# A nanobody against a Bacteroidota helix-turn-helix protein

The target is a helix-turn-helix domain-containing protein from Bacteroidota, and the sequence shown may be only one domain of it.

Target sequence: MNVELITRDDLEKFKKELFEEIRKHHPHPRRQEHEPRAWLKSFEVRKLLGISAGTLQNLRVNGTLPFKKIGGLMYYKYEDIQKLMEGGDDGE

The binder is a 120-residue nanobody. Both chains are numbered sequentially, without an antibody numbering scheme.

Starting nanobody: EVQLVESGGGLVQAGGSLRLSCAASGFAFRKGYTTWYRQAPGKEREWVAAIIGRRIALYADSVKGRFTISRDNSKNTVYLQMNSLKPEDTAVYYCNVLRLLPSPGYDQYWGQGTQVTVSS

A model of the two together, with the target as the first chain:
């Protein structure tokens, strides 16, 4: 009985191919109806809320709107914006 | 069907006050992001003030300290109290509501607008 060996190079190649396949599907136009947008960029939040860059900065600084900084850019979870709008106030 | 109706506009002397109202039917203000915009003749529509979630009020620098946005959930109405009015506040004022959908996307609704004219 032969035993098939998987080398580190095989794993790295598989990992690269998997990431490339994920990246290929993620930015494609066909992702439109089945891929929820979980994160928005600062530009997208400003356009959505109609606010200035300075106002958005104030929301970040005072802790009102959570964000993540990735590669020098600010990202905002769609869910966090939704929670901010609803506030959990059911009947107030 | 969602409808927004603005009221409270009119003619006022500089230094005077007005209170605008935006009454909604077909949805509840407590569940959305409500914004007042204004548009003067020949100019782009300008963001003025917004109320978000748990009474977070936001203002453009040009109106800060003079305008106050508020919401009365029992009357399903958003107000814009405008004090110390100036001729440059003259515009049609629009109520806008944005509601995020459970999946990414949003609904947006506009009122018909109410005219505010501030004479010098």
């Amino acid at each position: 009985m032969n035993v098939e060996l998987i080398t580190r190079d095989d794993l790295e190649k598989f990992k690269k191919e998997l990431f490339e396949e994920i990246r290929k599907h993620h930015p494609h136009p066909r992702r439109q109806e089945h891929e929820p947008r979980a994160w928005l960029k600062s530009f997208e939040v400003r356009k959505l809320l109609g606010i200035s860059a300075g106002t958005l900065q104030n929301l970040r600084v005072n802790g009102t709107l959570p964000f993540k900084k990735i590669g020098g850019l600010m990202y905002y979870k769609y869910e966090d914006i939704q929670k901010l709008m609803e506030g959990g106030d059911d009947g107030e | 069907e969602v409808q927004l109706v603005e009221s409270g506009g009119g003619l006022v002397q500089a230094g005077g006050s007005l209170r605008l109202s935006c009454a909604a039917s077909g949805f509840a203000f407590r569940k959305g992001y409500t914004t007042w915009y204004r548009q003067a003749p020949g100019k782009e529509r300008e963001w003025v003030a917004a109320i978000i979630g748990r009474r977070i009020a936001l203002y453009a620098d040009s109106v800060k300290g003079r305008f106050t946005i508020s919401r009365d959930n029992s009357k399903n109405t958003v107000y814009l109290q405008m004090n110390s009015l100036k001729p440059e506040d003259t515009a049609v004022y629009y109520c806008n509501v944005l509601r995020l959908l459970p999946s990414p996307g949003y609904d947006q609704y506009w009122g018909q607008g109410t005219q505010v004219t501030v004479s010098s």

The target's site is largely hydrophobic and helical, taking in Leu48, Leu49, Thr55, Leu59 and the stretch from Tyr78 to Met85. An acidic, glycine-rich tail follows it. The nanobody meets this surface with all three binding loops (CDR1 to CDR3) and its framework residue Trp47.

All structures and outcomes here come from computation, not experiment. Each design is built on the incumbent, the best design so far, and compared with it. Mutations are always in the nanobody.

## 1. Arg30Glu

Arg30Glu leaves predicted affinity essentially unchanged, and the incumbent stays. In CDR1, Arg30 forms a salt bridge with target Asp90, whereas glutamate only grazes target Met85 and Glu86. Meanwhile, the nanobody's Trp47 gains a hydrogen bond to the backbone of target Leu49. Either this compensates, or a salt bridge to a probably mobile tail is worth little.

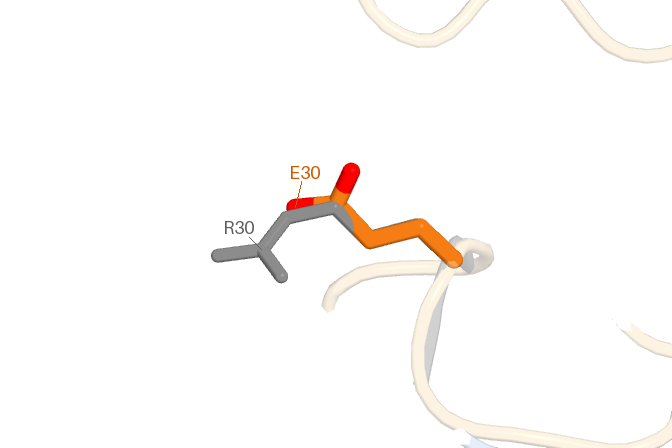
Arg30Glu, with the old side chain gray and the new one orange; target residues, blue in the close-ups, are too distant to appear here. These views use one predicted model apiece and draw its polar contacts as dashes; the text counts only contacts that most of the models share.

## 2. Leu101Tyr

Leu101Tyr is predicted to stabilize the complex and becomes the incumbent. Both residues hydrogen-bond through their CDR3 backbone to target Tyr78 and Gln82, so the ring adds no evident contact. The nanobody's Arg54 newly rests against target Gly88, but that distant change does not clearly explain the gain.

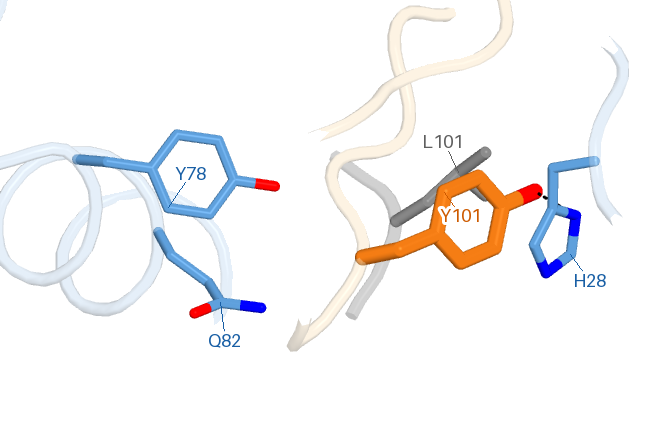
Leu101Tyr with target His28, Tyr78 and Gln82.

## 3. Leu100Tyr

Leu100Tyr brings a large predicted loss and is dropped. Leu100 of CDR3 nestles among target Leu48, Tyr78, Ile81, Gln82 and Met85, while the mutant cannot be placed reliably on the target. A rigid ring tipped with a hydroxyl is probably too bulky or too polar for this pocket.

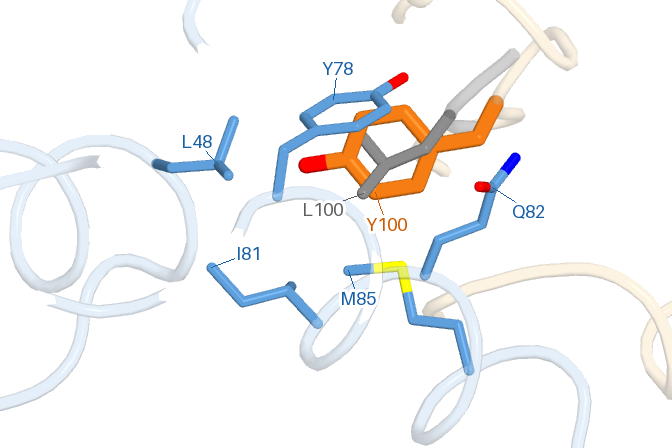
Leu100Tyr overlaid on the earlier pose, with target Leu48, Tyr78, Ile81, Gln82 and Met85.

## 4. Ser103Glu

With Ser103Glu, predicted affinity holds about level, so serine remains. In the incumbent, this CDR3 serine only brushes target Tyr78. Glutamate hydrogen-bonds to that tyrosine, but through its backbone, which suggests that the new charge has little to do.

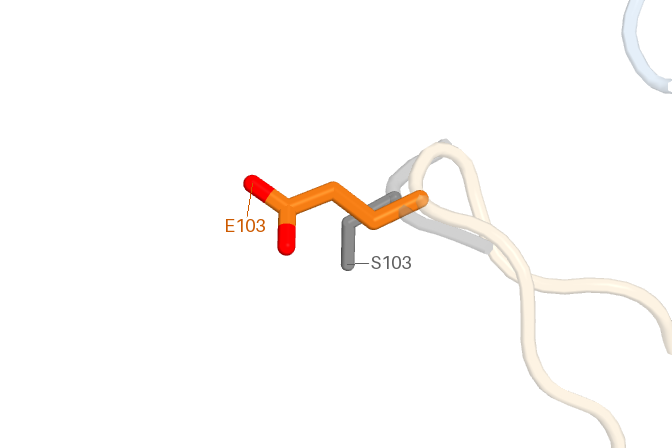
Ser103Glu, with no target residue near enough to draw.

## 5. Tyr33Leu/Ile56Val/Ser103Gly/Gly105Met

The combination Tyr33Leu/Ile56Val/Ser103Gly/Gly105Met is a much poorer predicted binder, with no dependable pose, and is discarded. Tyr33 of CDR1 normally lies against target Leu49 and Met85 and hydrogen-bonds to the Leu49 backbone, which a leucine side chain cannot do. The design also shortens Ile56, which contacts target Leu84, and alters Ser103 and Gly105 beside target Tyr78. No single mutation can be blamed.

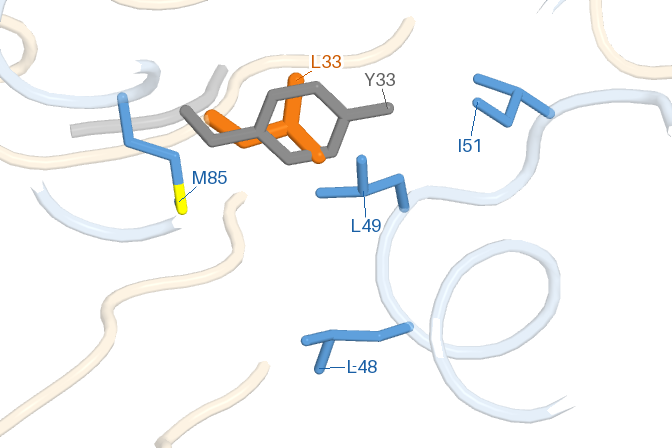
Tyr33Leu with target Leu48, Leu49, Ile51 and Met85.

## 6. Arg99Ser

Predicted affinity decreases with Arg99Ser, and arginine is retained. Neither residue keeps a steady contact with the target, so the interface offers no direct explanation. Arginine may help shape CDR3, or its charge may complement the target's acidic tail from a distance.

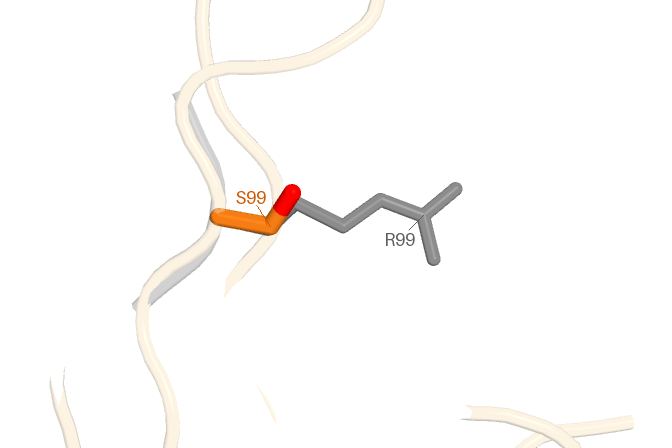
Arg99Ser, with no target residue within drawing range.

## 7. Tyr33Asp/Gly53Lys/Leu58Trp/Tyr106Glu

Tyr33Asp/Gly53Lys/Leu58Trp/Tyr106Glu is predicted to destabilize the complex severely and is rejected. No trustworthy pose emerges. Acids replace tyrosines that cover target Leu49, Met85 and Leu48, lysine replaces a glycine beside target Leu84, and tryptophan enlarges the residue on target Thr55. Burying charge against hydrocarbon is costly, although the four effects cannot be separated.

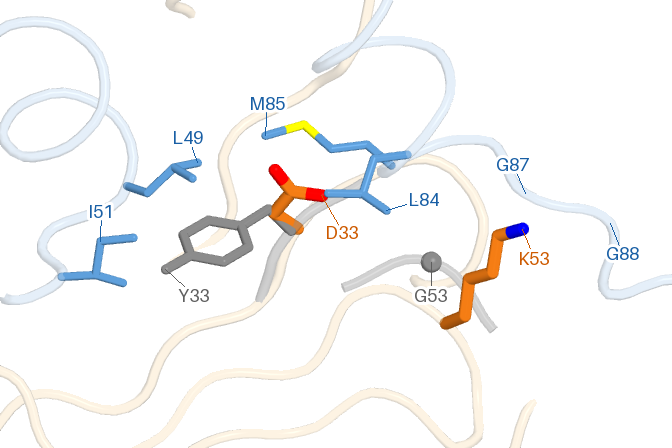
Tyr33Asp and Gly53Lys overlaid on the earlier pose, with target Leu49, Ile51, Leu84, Met85, Gly87 and Gly88.

## 8. Leu58Tyr

For Leu58Tyr, predicted affinity is far lower, and the incumbent stands. Leu58 of CDR2 sits against target Thr55, whereas the tyrosine variant finds no convincing placement. Modest as that contact looks, the helix surface here apparently suits a compact aliphatic group better than a long ring.

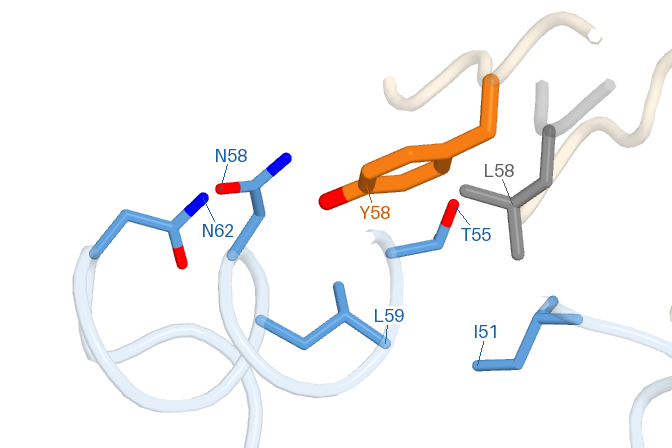
Leu58Tyr with target Ile51, Thr55, Asn58, Leu59 and Asn62.

## 9. Leu98Trp

Leu98Trp causes a steep predicted loss and is not kept. At the base of CDR3, Leu98 fits against target Leu48 and Met85. With tryptophan the binding mode becomes uncertain, plausibly because the indole needs more room than this spot provides.

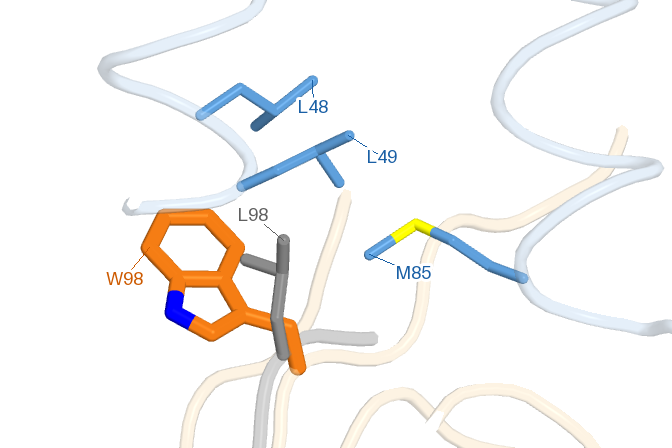
Leu98Trp with target Leu48, Leu49 and Met85.

## 10. Tyr33Arg/Arg54Trp/Gly105Tyr/Asp107Glu

Predicted affinity falls sharply with Tyr33Arg/Arg54Trp/Gly105Tyr/Asp107Glu, which yields no reliable complex and is set aside. It puts a charge at position 33, facing target Leu49 and Met85, and removes the arginine lying along target Gly88, Asp89 and Glu92. It also adds a ring at Gly105, whose backbone bonds to target Tyr78. Asp107 has no steady contact to lose, but the cause remains unassigned.

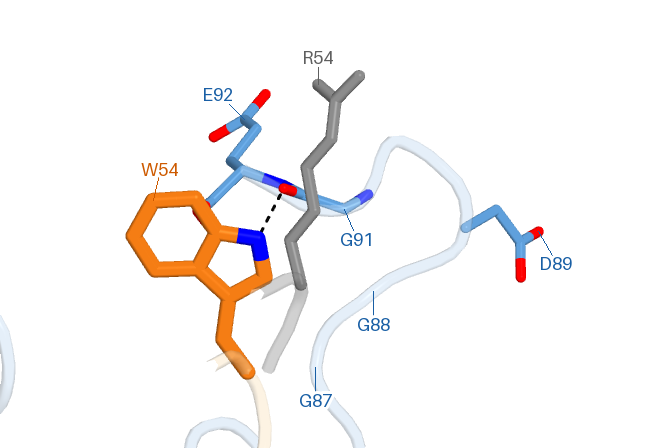
Arg54Trp with target Gly87, Gly88, Asp89, Gly91 and Glu92.

## 11. Leu58Lys/Leu98Tyr/Tyr106Gly/Asp107Gln

Leu58Lys/Leu98Tyr/Tyr106Gly/Asp107Gln gives a major predicted loss and goes no further. Its pose is unresolved. Besides changing the peripheral Asp107, it disturbs three packing residues: Leu58 on target Thr55, Leu98 on target Leu48 and Met85, and Tyr106 on target Leu48. Added charge, added bulk and a deleted side chain could each contribute.

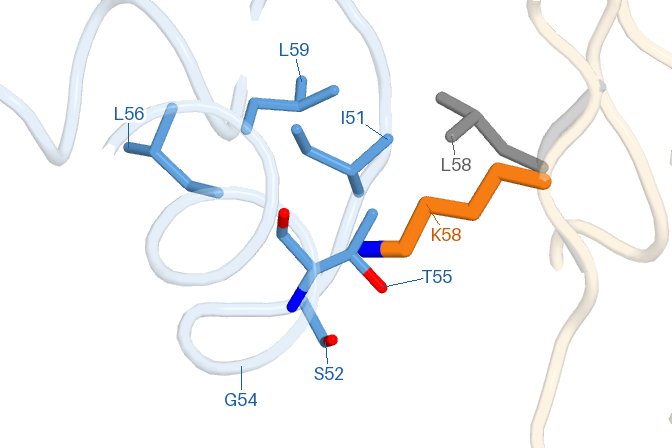
Leu58Lys overlaid on the earlier pose, with target Ile51, Ser52, Gly54, Thr55, Leu56 and Leu59.

## 12. Tyr33Ser

Tyr33Ser is a far poorer predicted binder, so tyrosine stays. The mutant settles into no clear pose. Serine has a hydroxyl, but probably lacks both the reach to bond to the backbone of target Leu49 and the surface to cover Leu49 and Met85. This single mutation shows that losing Tyr33 is costly on its own.

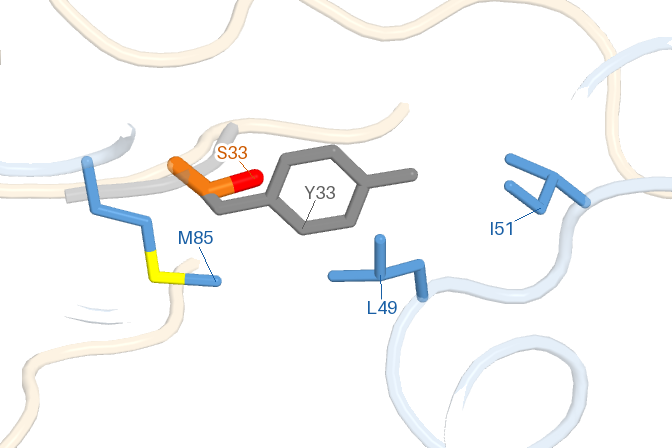
Tyr33Ser overlaid on the earlier pose, with target Leu49, Ile51 and Met85.

## 13. Gly32Ser

Predicted affinity increases with Gly32Ser, making this design the incumbent. Gly32 of CDR1 shares a backbone hydrogen bond with target Met85, which serine scarcely touches. The neighboring Lys31, however, now leans on target Glu86. A small rearrangement of the loop may underlie the gain, since serine's own contacts do not account for it.

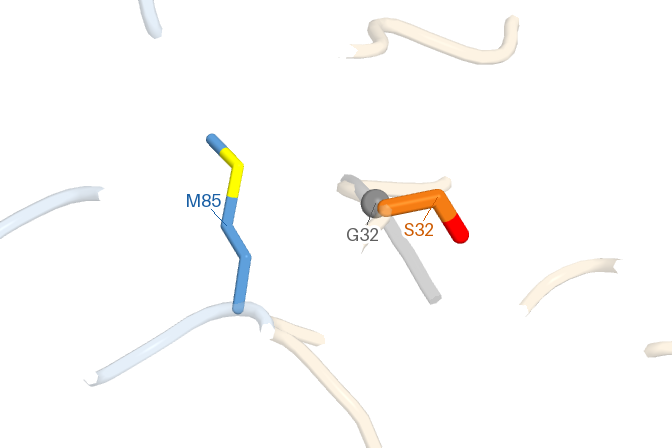
Gly32Ser with target Met85.

## 14. Leu100Lys

Leu100Lys is predicted to destabilize the complex greatly and is discarded. The leucine's five-sided contact with target Leu48, Tyr78, Ile81, Gln82 and Met85 gives way to an uncertain pose. Lysine is flexible, but its charged tip would presumably shed water in this mostly nonpolar pocket without finding a countercharge.

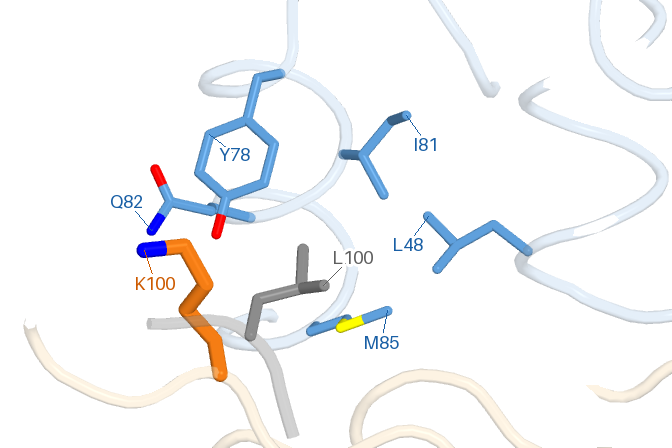
Leu100Lys overlaid on the earlier pose, with target Leu48, Tyr78, Ile81, Gln82 and Met85.

## 15. Ser32Gly/Ile52Phe/Leu100Met/Tyr106Trp

Ser32Gly/Ile52Phe/Leu100Met/Tyr106Trp produces a predicted gain and takes over as the incumbent. The restored Gly32 recovers its backbone bond to target Met85. Phe52 of CDR2 spans target Leu49 and Leu84, where isoleucine touched Leu84 and Met85. Met100, flexible and nonpolar, keeps all five of leucine's partners, and Trp106 covers target Tyr78 as well as Leu48.

The pose also shifts. The nanobody's Arg30 gains a backbone-to-backbone hydrogen bond with target Gly87, as do Gly53 and Arg54 with target Leu84. In exchange, Lys31 leaves target Glu86, and Arg54 leaves target Gly87 and Gly88. Broader hydrophobic cover and closer backbone pairing may explain the gain, but the credit belongs to the set.

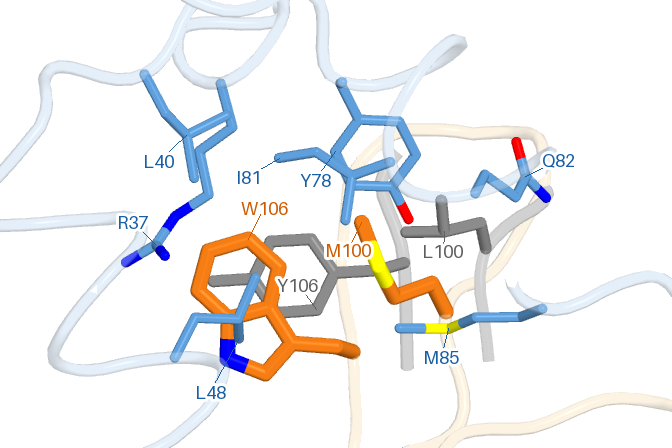
Leu100Met and Tyr106Trp with target Arg37, Leu40, Leu48, Tyr78, Ile81, Gln82 and Met85.

## 16. Gly53Phe/Met100Ser/Tyr101Ile/Pro104Lys

With Gly53Phe/Met100Ser/Tyr101Ile/Pro104Lys, predicted affinity is much lower, and the incumbent holds. No credible pose is found. Serine would leave the pocket around position 100 largely empty, and phenylalanine may crowd the backbone bond to target Leu84. Tyr101, bonded to target Tyr78, and Pro104, resting on target Glu35, change too, so the individual costs are unknown.

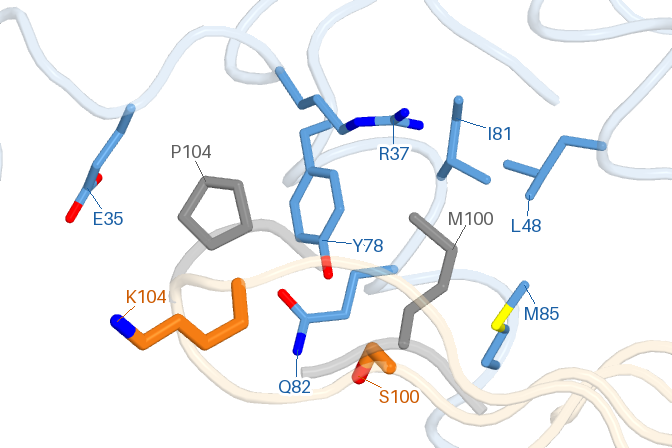
Met100Ser and Pro104Lys overlaid on the earlier pose, with target Glu35, Arg37, Leu48, Tyr78, Ile81, Gln82 and Met85.

## 17. Leu98Phe

Leu98Phe leads to a large predicted loss and is rejected. Phenylalanine still contacts target Leu48 and Met85, and the nanobody's Gly53 gains a backbone bond to Met85. However, Arg30 and Gly32 lose their backbone bonds to target Gly87 and Met85, and Phe52 parts from target Leu49. The ring seems to act as a wedge, consistent with the result for tryptophan.

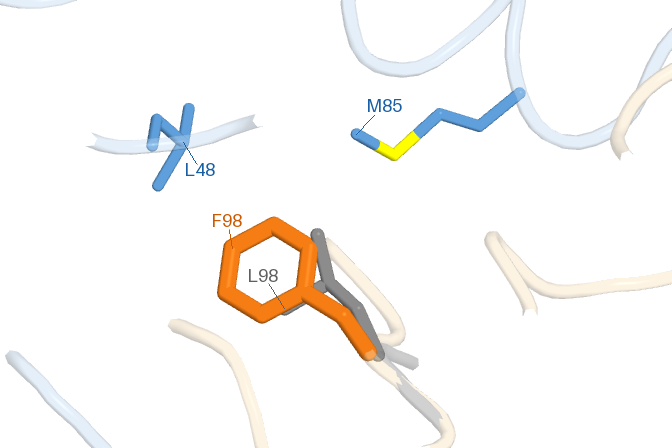
Leu98Phe with target Leu48 and Met85.

## 18. Gly53Leu

Gly53Leu makes a much poorer predicted binder, and glycine is kept. Leucine preserves the backbone bond to target Leu84 and adds contact with target Gly87, but the adjacent Arg54 loses both its backbone bond and its packing with Leu84. A side chain here probably prevents CDR2 from lying close against the helix end.

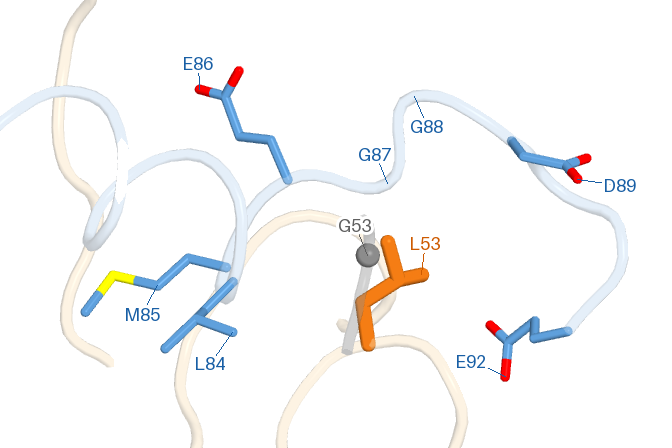
Gly53Leu with target Leu84, Met85, Glu86, Gly87, Gly88, Asp89 and Glu92.

## 19. Gly53Tyr

Predicted affinity decreases steeply with Gly53Tyr, leaving the incumbent in place. Tyrosine keeps the bond to target Leu84 and spreads over target Met85, Glu86 and Gly87. Yet the nanobody's Arg30, Gly32 and Arg54 each lose a backbone bond. As with leucine, the added contact appears to come at the expense of backbone pairing.

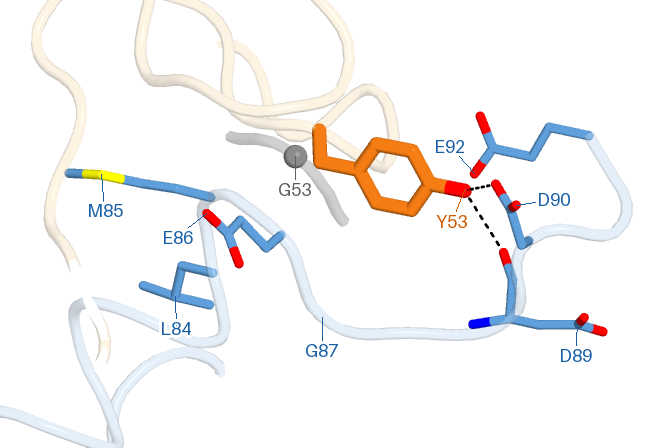
Gly53Tyr with target Leu84, Met85, Glu86, Gly87, Asp89, Asp90 and Glu92.

## What the target asks of a binder

The best design overall is design 15, which differs from the start by Ile52Phe/Leu100Met/Leu101Tyr/Tyr106Trp. Its predicted affinity is far higher than the starting nanobody's, and its modelled interface is moderately confident.

Final nanobody: EVQLVESGGGLVQAGGSLRLSCAASGFAFRKGYTTWYRQAPGKEREWVAAIFGRRIALYADSVKGRFTISRDNSKNTVYLQMNSLKPEDTAVYYCNVLRMYPSPGWDQYWGQGTQVTVSS

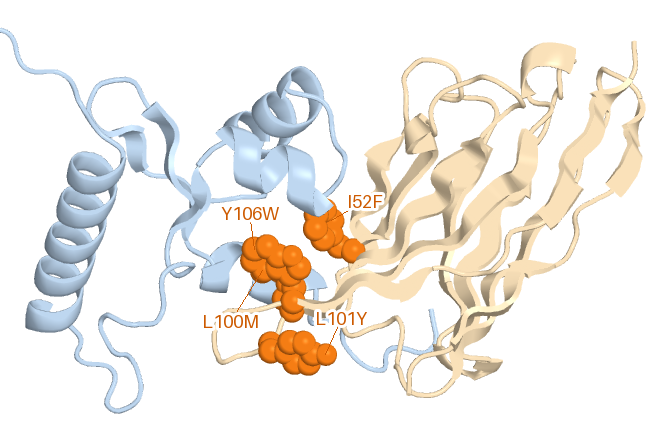
The final complex, with the target pale blue, the nanobody pale orange and side chains that differ from the start as orange spheres.

The predictions favor close-fitting hydrophobic cover of target Leu48, Leu49, Tyr78, Ile81, Leu84 and Met85. On the nanobody, that means leucine or methionine at 100, leucine at 98, and tyrosine at 33, where it both packs and hydrogen-bonds. Leu58 and Trp47 extend the interface toward target Thr55 and Ile51. Tyrosine is preferred to leucine at 101, while Phe52 and Trp106 are supported only as part of a combination.

The predictions also favor backbone hydrogen bonds from CDR1 and CDR2 to target Leu84, Met85 and Gly87, with glycine at 53 apparently allowing the close approach. Arg99 is worth keeping despite its lack of steady contact, whereas positions 30 and 103 each tolerated glutamate in an earlier incumbent. The changes to avoid are aromatic rings at 58 and 98, tyrosine or lysine at 100, a small side chain at 33, and bulk at 53.